Scientist: The target is a nidogen G2 beta-barrel domain-containing protein from Micromonosporaceae, possibly just one domain of it. Its site combines helices with nearby strands and loops, and the minibinder has two helices.

Target sequence: MHVNAVSPIEWAIEMLYQSKTADDVQSALRCSARAAVQAQGVTIVQLEDGQCHYLYEDAMSPLWAGQRFPATTCVSGWAMLHDQTVAIPDIRTDERIPQAAYRPTFVRSLLMVPIRVQGSPVGAIGAYWAEPHQATAAEVDVLERLATAAGQALTGISVDRPGLGSGLADGAMAG

Starting binder, our first reference: MTLLELFKLFEKIREAFKKVMRKLYEEFMEYGDDGSDEAKKIFNKAYDLFQKFLNEILEEFYEIYKENQ

The two are predicted to dock like this:
Amino acid sequence: MHVNAVSPIEWAIEMLYQSKTADDVQSALRCSARAAVQAQGVTIVQLEDGQCHYLYEDAMSPLWAGQRFPATTCVSGWAMLHDQTVAIPDIRTDERIPQAAYRPTFVRSLLMVPIRVQGSPVGAIGAYWAEPHQATAAEVDVLERLATAAGQALTGISVDRPGLGSGLADGAMAG
Amino acid sequence: MTLLELFKLFEKIREAFKKVMRKLYEEFMEYGDDGSDEAKKIFNKAYDLFQKFLNEILEEFYEIYKENQ
């Protein structure tokens, strides 16, 4: 019986507090985000020069890992540029969804949360479901707390290495 | 081994499993007719079960880590 198991958010936040590099932060998110919200897929996205760079995905079938899209054309970009969480209970009814990019995927609903460093969005965490799904207040809270902890970890890394970007990608943090 | 090192090891295992499952899925879709919806369900289920298995192990190690702090 596992009713007393530590929730994924608790160990995820602990891992983020121990992070010393952007790779550590990215690894902590990769290990925890899908479990924290019970989603069929997650992405980690970085905002780079007006582009959404999909750094990572954890999903059974392909999404967009490795690809870059103009921030004005993707939901992660909308969330970061408007600095707010986006919950879309059915992608077929939301005008912000680039339908051609979503059509070959399993995705029917999503939750997108910005990662902020010193108040500025630098990335986002996306959670995706294969069915229409209204993200609950608890799901939003969990993913926002994860994103907040990630942003705090990145802020600490930036302070320790001034002049390096506050990005999630290893290349941005390499000395 | 630190907690973060343990989780990075599990990440490597998770990524290796993902690569195998995606390659099997792609090869099956190339050979099969369009009866693939059941194959997709099976592959998604296997992926989900493996992820739950790894997460349960991680939770047990995290509890041990907390007890030794």

Colleague: All structures and binding changes here are computed predictions, not laboratory measurements. Each trial makes replacements in the best binder so far, the reference.

Scientist: The first trial is Leu4Val/Glu11Ala in helix 1 with Glu59Lys in helix 2. The start has no reliable pose, so their original contacts are unknown. Does the binder attach better?

Colleague: No, it is predicted to attach less well. The variant also lacks a reliable pose, so contacts offer no explanation.

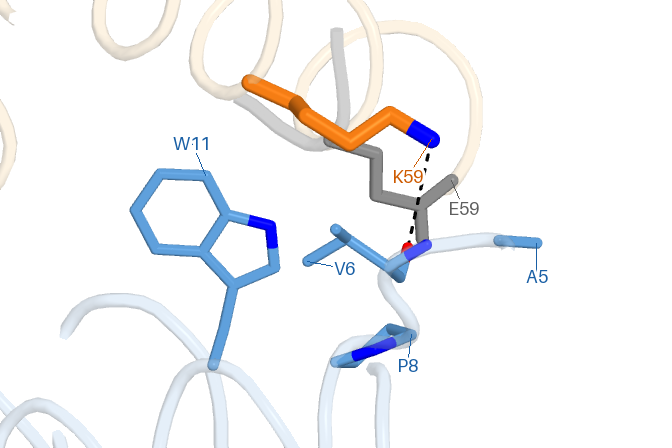
Glu59Lys near target Val6, Pro8 and Trp11, with the old side chain gray, the new one orange and target residues blue. The close-ups each come from a single predicted structure, whose polar contacts are dashed; some don't hold up in repeat predictions, and the text doesn't count them.

Scientist: Is it true that Glu11Arg/Glu59Gln/Tyr62Ala, again with unknown original contacts, binds more poorly than the reference?

Colleague: Yes, predicted binding is poorer. Placement remains uncertain, and no single replacement can be blamed.

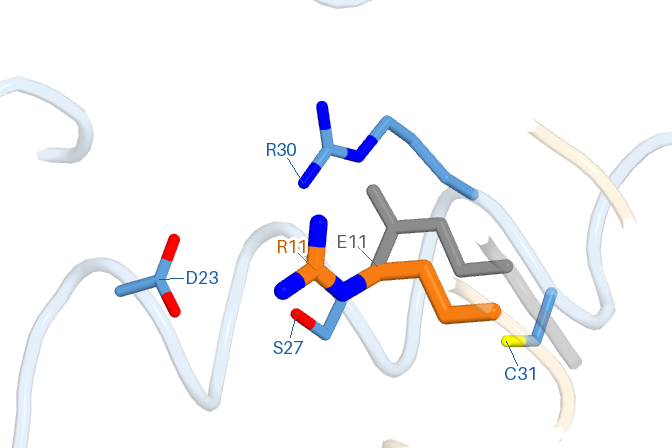
Glu11Arg near target Ser27, Arg30 and Cys31.

Scientist: Does Glu59Ala alone reduce the binder's hold?

Colleague: No, the predicted hold becomes firmer, and this is the new reference. A pose emerges in which Ala59 just grazes target Asn4, Val6 and Trp11. Removing a charge beside this largely nonpolar patch may matter more than anything alanine adds.

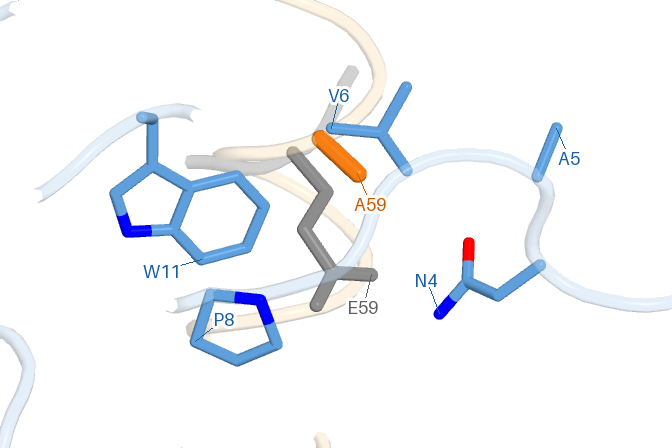
Glu59Ala near target Asn4, Val6 and Trp11.

Scientist: Binder Lys18 forms a salt bridge with target Asp58 and a hydrogen bond to the Glu57 backbone. Binder Tyr47 lies against target Arg34, Asp58 and Met60, hydrogen bonding to Asp58. Would Lys18Val/Tyr47Phe hold more firmly?

Colleague: No, far less firmly in the prediction, and the pose becomes unreliable. Both polar links to target Asp58 are removed together, so this trial cannot separate their importance.

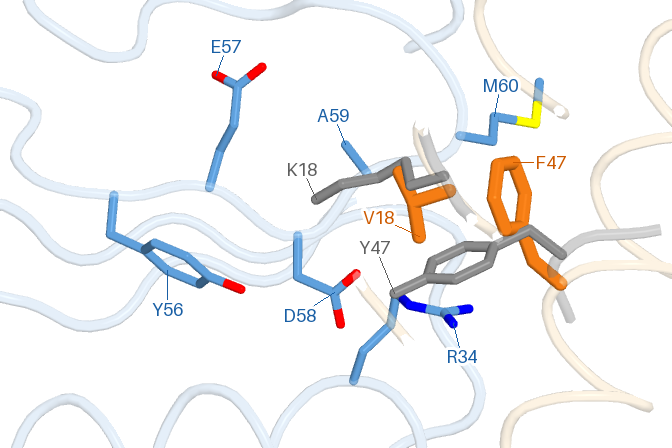
Lys18Val/Tyr47Phe near target Arg34, Glu57, Asp58 and Met60.

Scientist: In helix 1, Phe7 rests on target Trp11, Met15 and Cys31. Binder Glu11 touches target Cys31 and pairs with Arg30, while binder Glu15 hydrogen bonds to target Tyr56. Does Phe7Val/Glu11Asn/Glu15Gln reduce binding?

Colleague: Yes, predicted binding falls, leaving no dependable pose. Losing the salt bridge or shrinking the side chain at position 7 could each contribute.

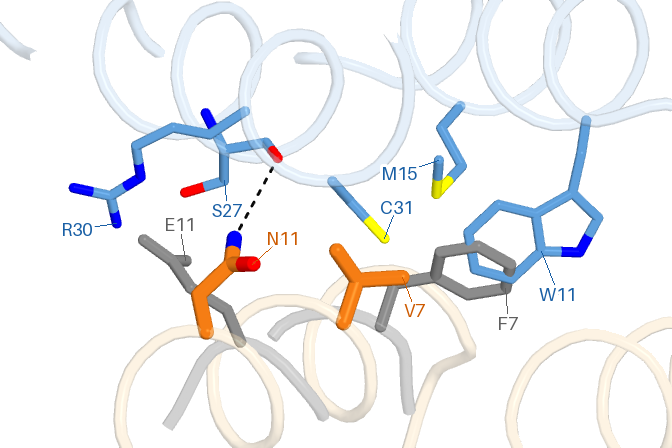
Phe7Val/Glu11Asn near target Trp11, Met15, Arg30 and Cys31.

Scientist: Glu11Ser/Tyr47Lys/Asn55Phe changes that same glutamate and the tyrosine by target Met60, plus an asparagine touching target Trp11. Does it attach better?

Colleague: No, modelled attachment is worse and the placement unclear. Serine cannot supply the salt bridge, and lysine may bring unwelcome positive charge near target Arg34.

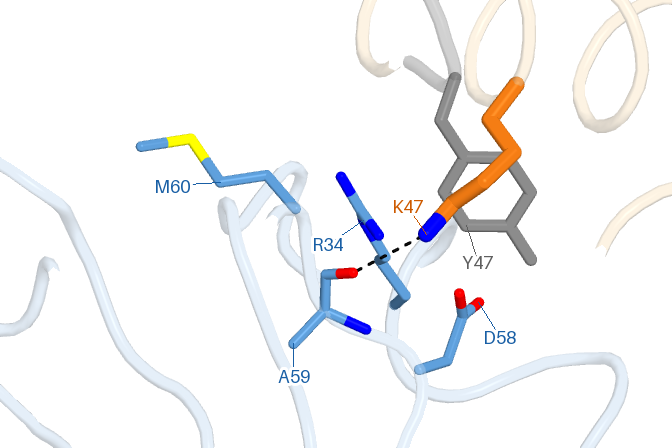
Tyr47Lys near target Arg34, Asp58 and Met60.

Scientist: Glu15Asp shortens the side chain that hydrogen bonds to target Tyr56. Is it true that binding is poorer?

Colleague: Yes, it is predicted to be poorer, with no trustworthy pose. The charge is unchanged, which suggests glutamate's reach matters.

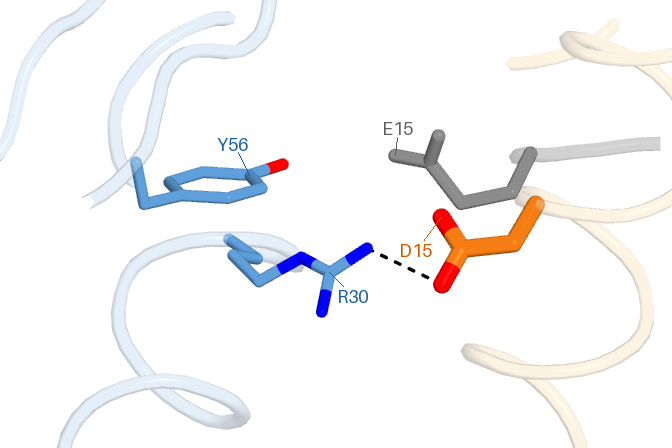
Glu15Asp near target Arg30 and Tyr56.

Scientist: Binder Lys8 pairs with target Asp24 and touches Ser27. Binder Arg22 pairs with target Glu57 and hydrogen bonds to the backbone of Ala59 and Met60. Binder Asn55 still meets target Trp11. Does Lys8Asn/Arg22Met/Asn55Tyr reduce the hold?

Colleague: Yes, the predicted hold is greatly reduced, and the pose is uncertain. Giving up salt bridges at both ends of helix 1 is a plausible cause, though the tyrosine may contribute.

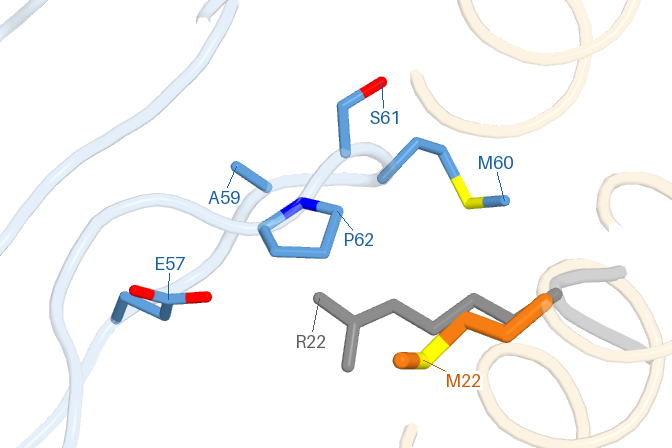
Arg22Met near target Glu57, Ala59 and Met60, with the variant laid onto the earlier design's pose.

Scientist: Binder Leu4 touches target Met15 and Asp24, while binder Asn55 and Leu58 both touch target Trp11. Would Leu4Ile/Asn55Glu/Leu58Arg hold more firmly?

Colleague: Yes, more firmly by prediction, so it becomes the reference. Ile4 adds contact with target Lys20, and Glu55 only brushes target Pro8 and Ala35. Binder Arg58 lies along target Pro8 and Trp11 and hydrogen bonds to the Val6 backbone. Arginine may suit this spot by combining packing with a polar tip, but the credit is shared. Binder Lys18 loses its salt bridge despite the overall gain.

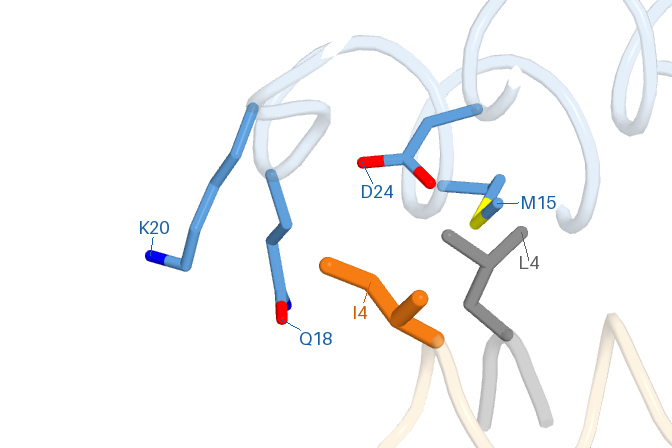
Leu4Ile near target Met15, Lys20 and Asp24.

Scientist: Binder Lys8 now pairs with target Asp23 and Asp24. Binder Arg14 pairs with target Asp58, touches Cys31 and hydrogen bonds to the Arg30 backbone. Binder Glu15 still bonds to target Tyr56. Does Lys8Tyr/Arg14Val/Glu15Ile reduce binding?

Colleague: Yes, the prediction drops sharply and gives no clear pose. Uncharged replacements cannot make those salt bridges, which probably help position helix 1.

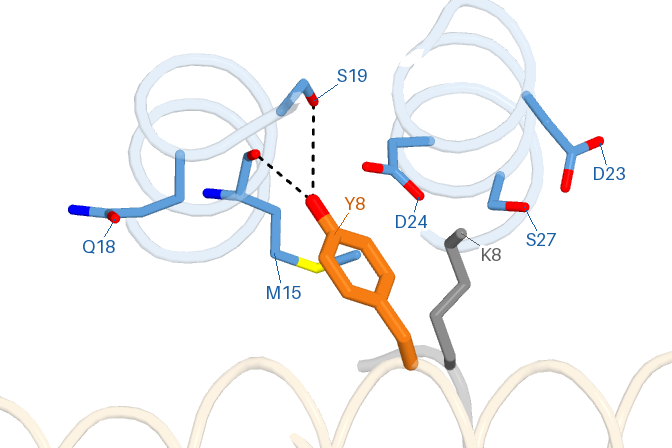
Lys8Tyr near target Asp23, Asp24 and Ser27.

Scientist: Binder Glu11 hydrogen bonds to target Ser27 and pairs with Arg30, while binder Arg58 contacts target Val6, Pro8 and Trp11. Does Glu11Phe/Arg58Lys attach better?

Colleague: No, it is expected to attach far less well, without a reliable pose. Phenylalanine forfeits glutamate's polar bonds, and lysine keeps the charge but lacks arginine's broad, flat tip. Either could matter.

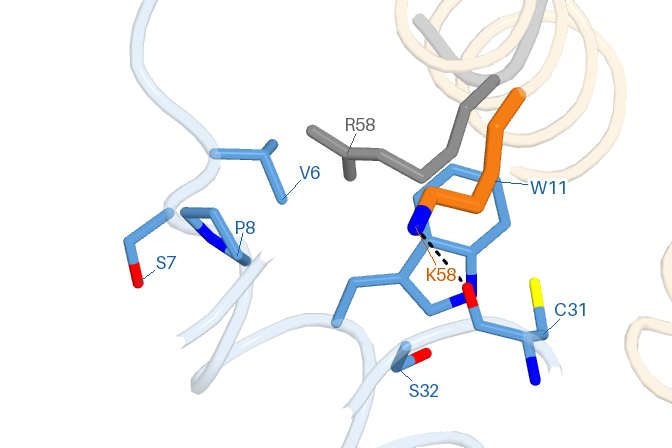
Arg58Lys near target Val6, Pro8 and Trp11.

Scientist: Binder Phe7 sits among target Trp11, Ala12, Met15, Ala28 and Cys31, and binder Arg58 and Phe61 also touch that tryptophan. Is it true that Phe7Asp/Arg58Ala/Phe61Tyr binds more poorly?

Colleague: Yes, far more poorly in the prediction, and its placement is doubtful. Aspartate would put a charge in a mostly nonpolar pocket, while alanine cannot match arginine's reach. Both are likely costs.

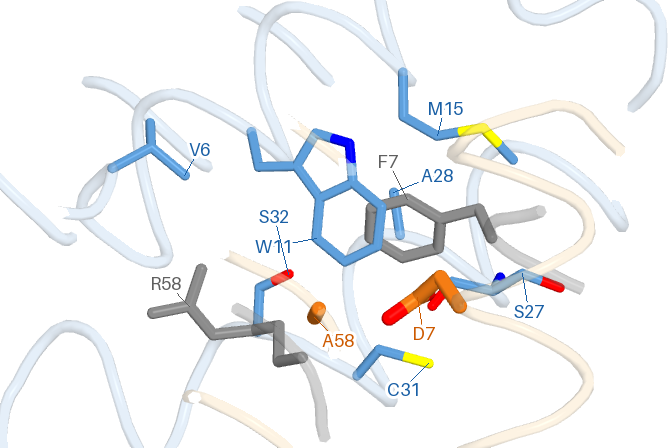
Phe7Asp/Arg58Ala near target Val6, Trp11, Met15 and Cys31, with the variant laid onto the earlier design's pose.

Scientist: Binder Tyr47 now touches target Met60 and hydrogen bonds to the Ala59 backbone. Does Tyr47Phe alone reduce the hold?

Colleague: No, the modelled hold becomes firmer, and we carry it forward. Phe47 nestles against target Arg34, Ala59 and Met60, although binder Arg58 loses its backbone hydrogen bond. The ring seems to matter more than the hydroxyl. That casts suspicion on Lys18Val in the earlier pair, though the reference has changed since.

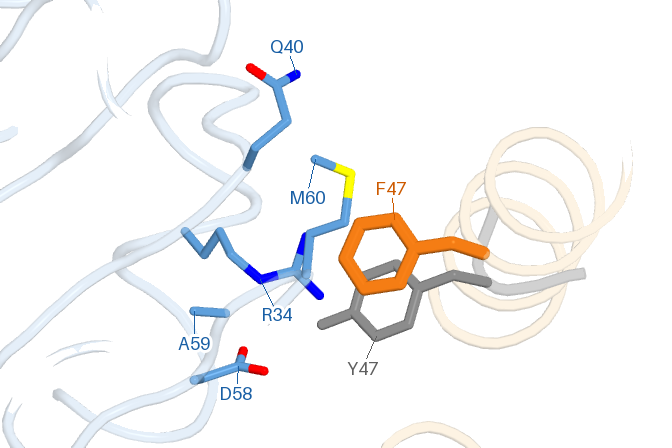
Tyr47Phe near target Arg34, Ala59 and Met60.

Scientist: Binder Phe7 still fills its pocket, binder Arg22 pairs with target Glu57 and touches Pro62, and binder Ala59 skims target Val3 and Val6. Would Phe7Asn/Arg22Tyr/Ala59Gln hold more firmly?

Colleague: Yes, the predicted hold is firmer, making this the reference. Asn7 hydrogen bonds to target Trp11 and Ser27 while still touching Met15 and Cys31, so the pocket apparently accepts a neutral polar group. Tyr22 hydrogen bonds to target Glu57 and rests on Ser61 and Pro62. Gln59 meets target Ala5 and Val6, bonding to the latter's backbone. Binder Arg58 also gains a hydrogen bond to target Ser32. Any of these could help.

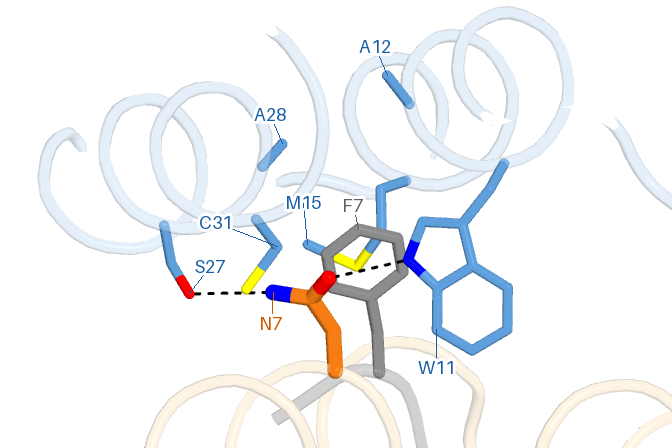
Phe7Asn near target Trp11, Met15, Ser27 and Cys31.

Scientist: Binder Asn7 has those hydrogen bonds, binder Arg14 pairs with target Asp58 but sits near the like-charged Arg34, and binder Gln51 hydrogen bonds to that target arginine. Does Asn7Met/Arg14Trp/Gln51Trp reduce binding?

Colleague: Yes, predicted binding falls steeply. Met7 touches target Met15 and Cys31, Trp14 meets target Arg34 and Asp58, and Trp51 meets target Arg34 and Ala35. The hydrogen bonds and salt bridge are gone, and nonpolar bulk seems a poor substitute, even with the repulsion removed.

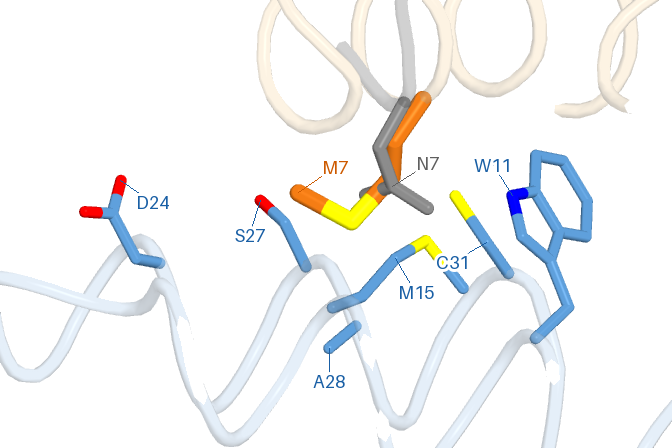
Asn7Met near target Trp11, Met15, Ser27 and Cys31.

Scientist: In helix 2, Phe43 leans on target Met60, and Tyr65 hydrogen bonds to target Glu14 and Gln18. Does Phe43Ile/Tyr65Lys attach better?

Colleague: No, computed attachment is much worse. Ile43 scarcely reaches the methionine, and Lys65 makes no lasting contact despite the acidic partner available. Binder Arg58 also loses its bonds to target Cys31 and Ser32, while regaining one to Val6. One or both rings probably help seat this helix.

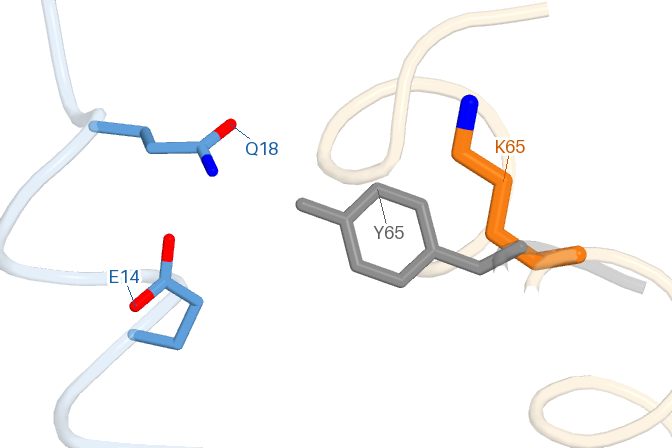
Tyr65Lys near target Glu14 and Gln18.

Scientist: Binder Glu15 bonds to target Tyr56, binder Phe61 touches target Trp11, and binder Glu63 hydrogen bonds to target His2 and touches Val3. Is it true that Glu15Phe/Phe61Ser/Glu63Val binds more poorly?

Colleague: Yes, the prediction is poorer. Phe15 finds no stable partner, while Ser61 still touches the target tryptophan and Val63 the target valine. The lost hydrogen bonds, or serine's smaller surface, may explain it.

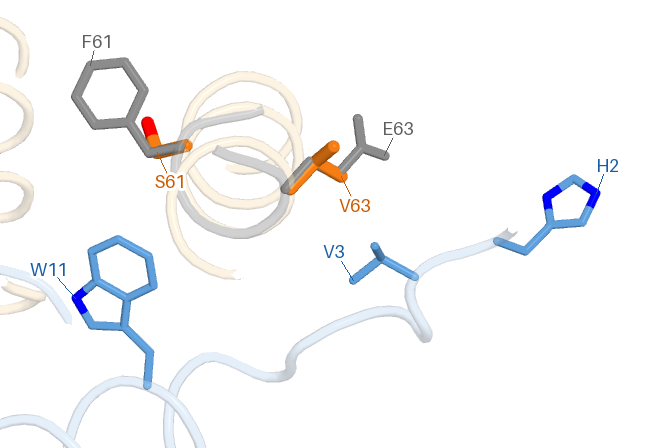
Phe61Ser/Glu63Val near target His2, Val3 and Trp11.

Scientist: Binder Leu6 has no consistent target contact, while binder Gln51 both lies against and hydrogen bonds to target Arg34. Does Leu6Ala/Gln51Asn reduce the hold?

Colleague: No, the predicted hold becomes firmer, and both replacements stay. Ala6 touches target Trp11, and Asn51 keeps the hydrogen bond without the packing. Binder Tyr62 gains a hydrogen bond to target Glu14, and binder Glu15 now also rests against target Tyr56. Smaller side chains may let the helices settle, though neither replacement is isolated.

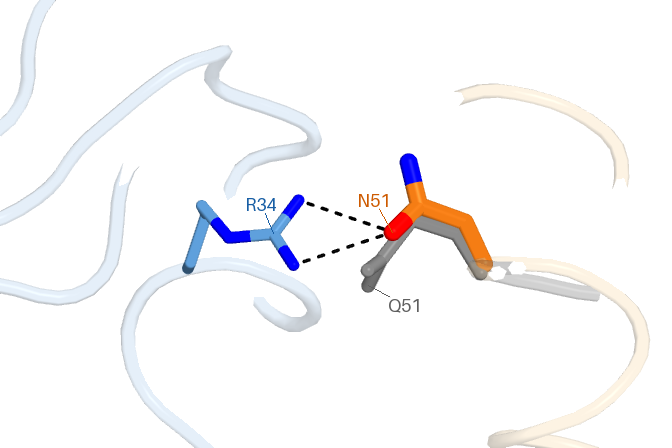
Gln51Asn near target Arg34.

Scientist: Which design is best overall?

Colleague: That last one, carrying Leu4Ile/Leu6Ala/Phe7Asn/Arg22Tyr/Tyr47Phe/Gln51Asn/Asn55Glu/Leu58Arg/Glu59Gln. It is predicted to bind far better than the start, with a confidently modelled interface.

Final sequence: MTLIEANKLFEKIREAFKKVMYKLYEEFMEYGDDGSDEAKKIFNKAFDLFNKFLEEIRQEFYEIYKENQ

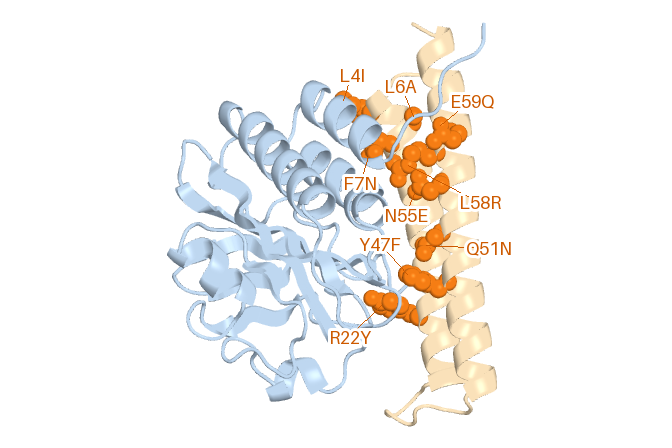
The final complex, with the target pale blue, the binder pale orange and side chains that differ from the start as orange spheres.

Scientist: So what does this target want from a binder?

Colleague: The predictions favor surrounding target Trp11 with binder Leu3, Ala6, Asn7, Arg58, Phe61 and Tyr62, mixing close packing with hydrogen bonds. Neutral amides suit positions 7 and 59, and another at 51 meets target Arg34. Along helix 1, they favor Glu11 facing target Arg30, Arg14 facing target Asp58, a full-length Glu15 reaching target Tyr56, and lysines at 8 and 18 near the target's acidic residues. Aromatic rings suit binder positions 43 and 47 by target Met60, 22 by target Pro62, and 65 by target Glu14 and Gln18.

Most of this evidence comes from combined replacements, with only Glu59Ala, Glu15Asp and Tyr47Phe tested singly. With that caution, the predictions favor avoiding charge at binder positions 7, 47 and 59, shorter side chains at 15 and 58, and nonpolar substitutes for the polar links at 11, 14 and 15.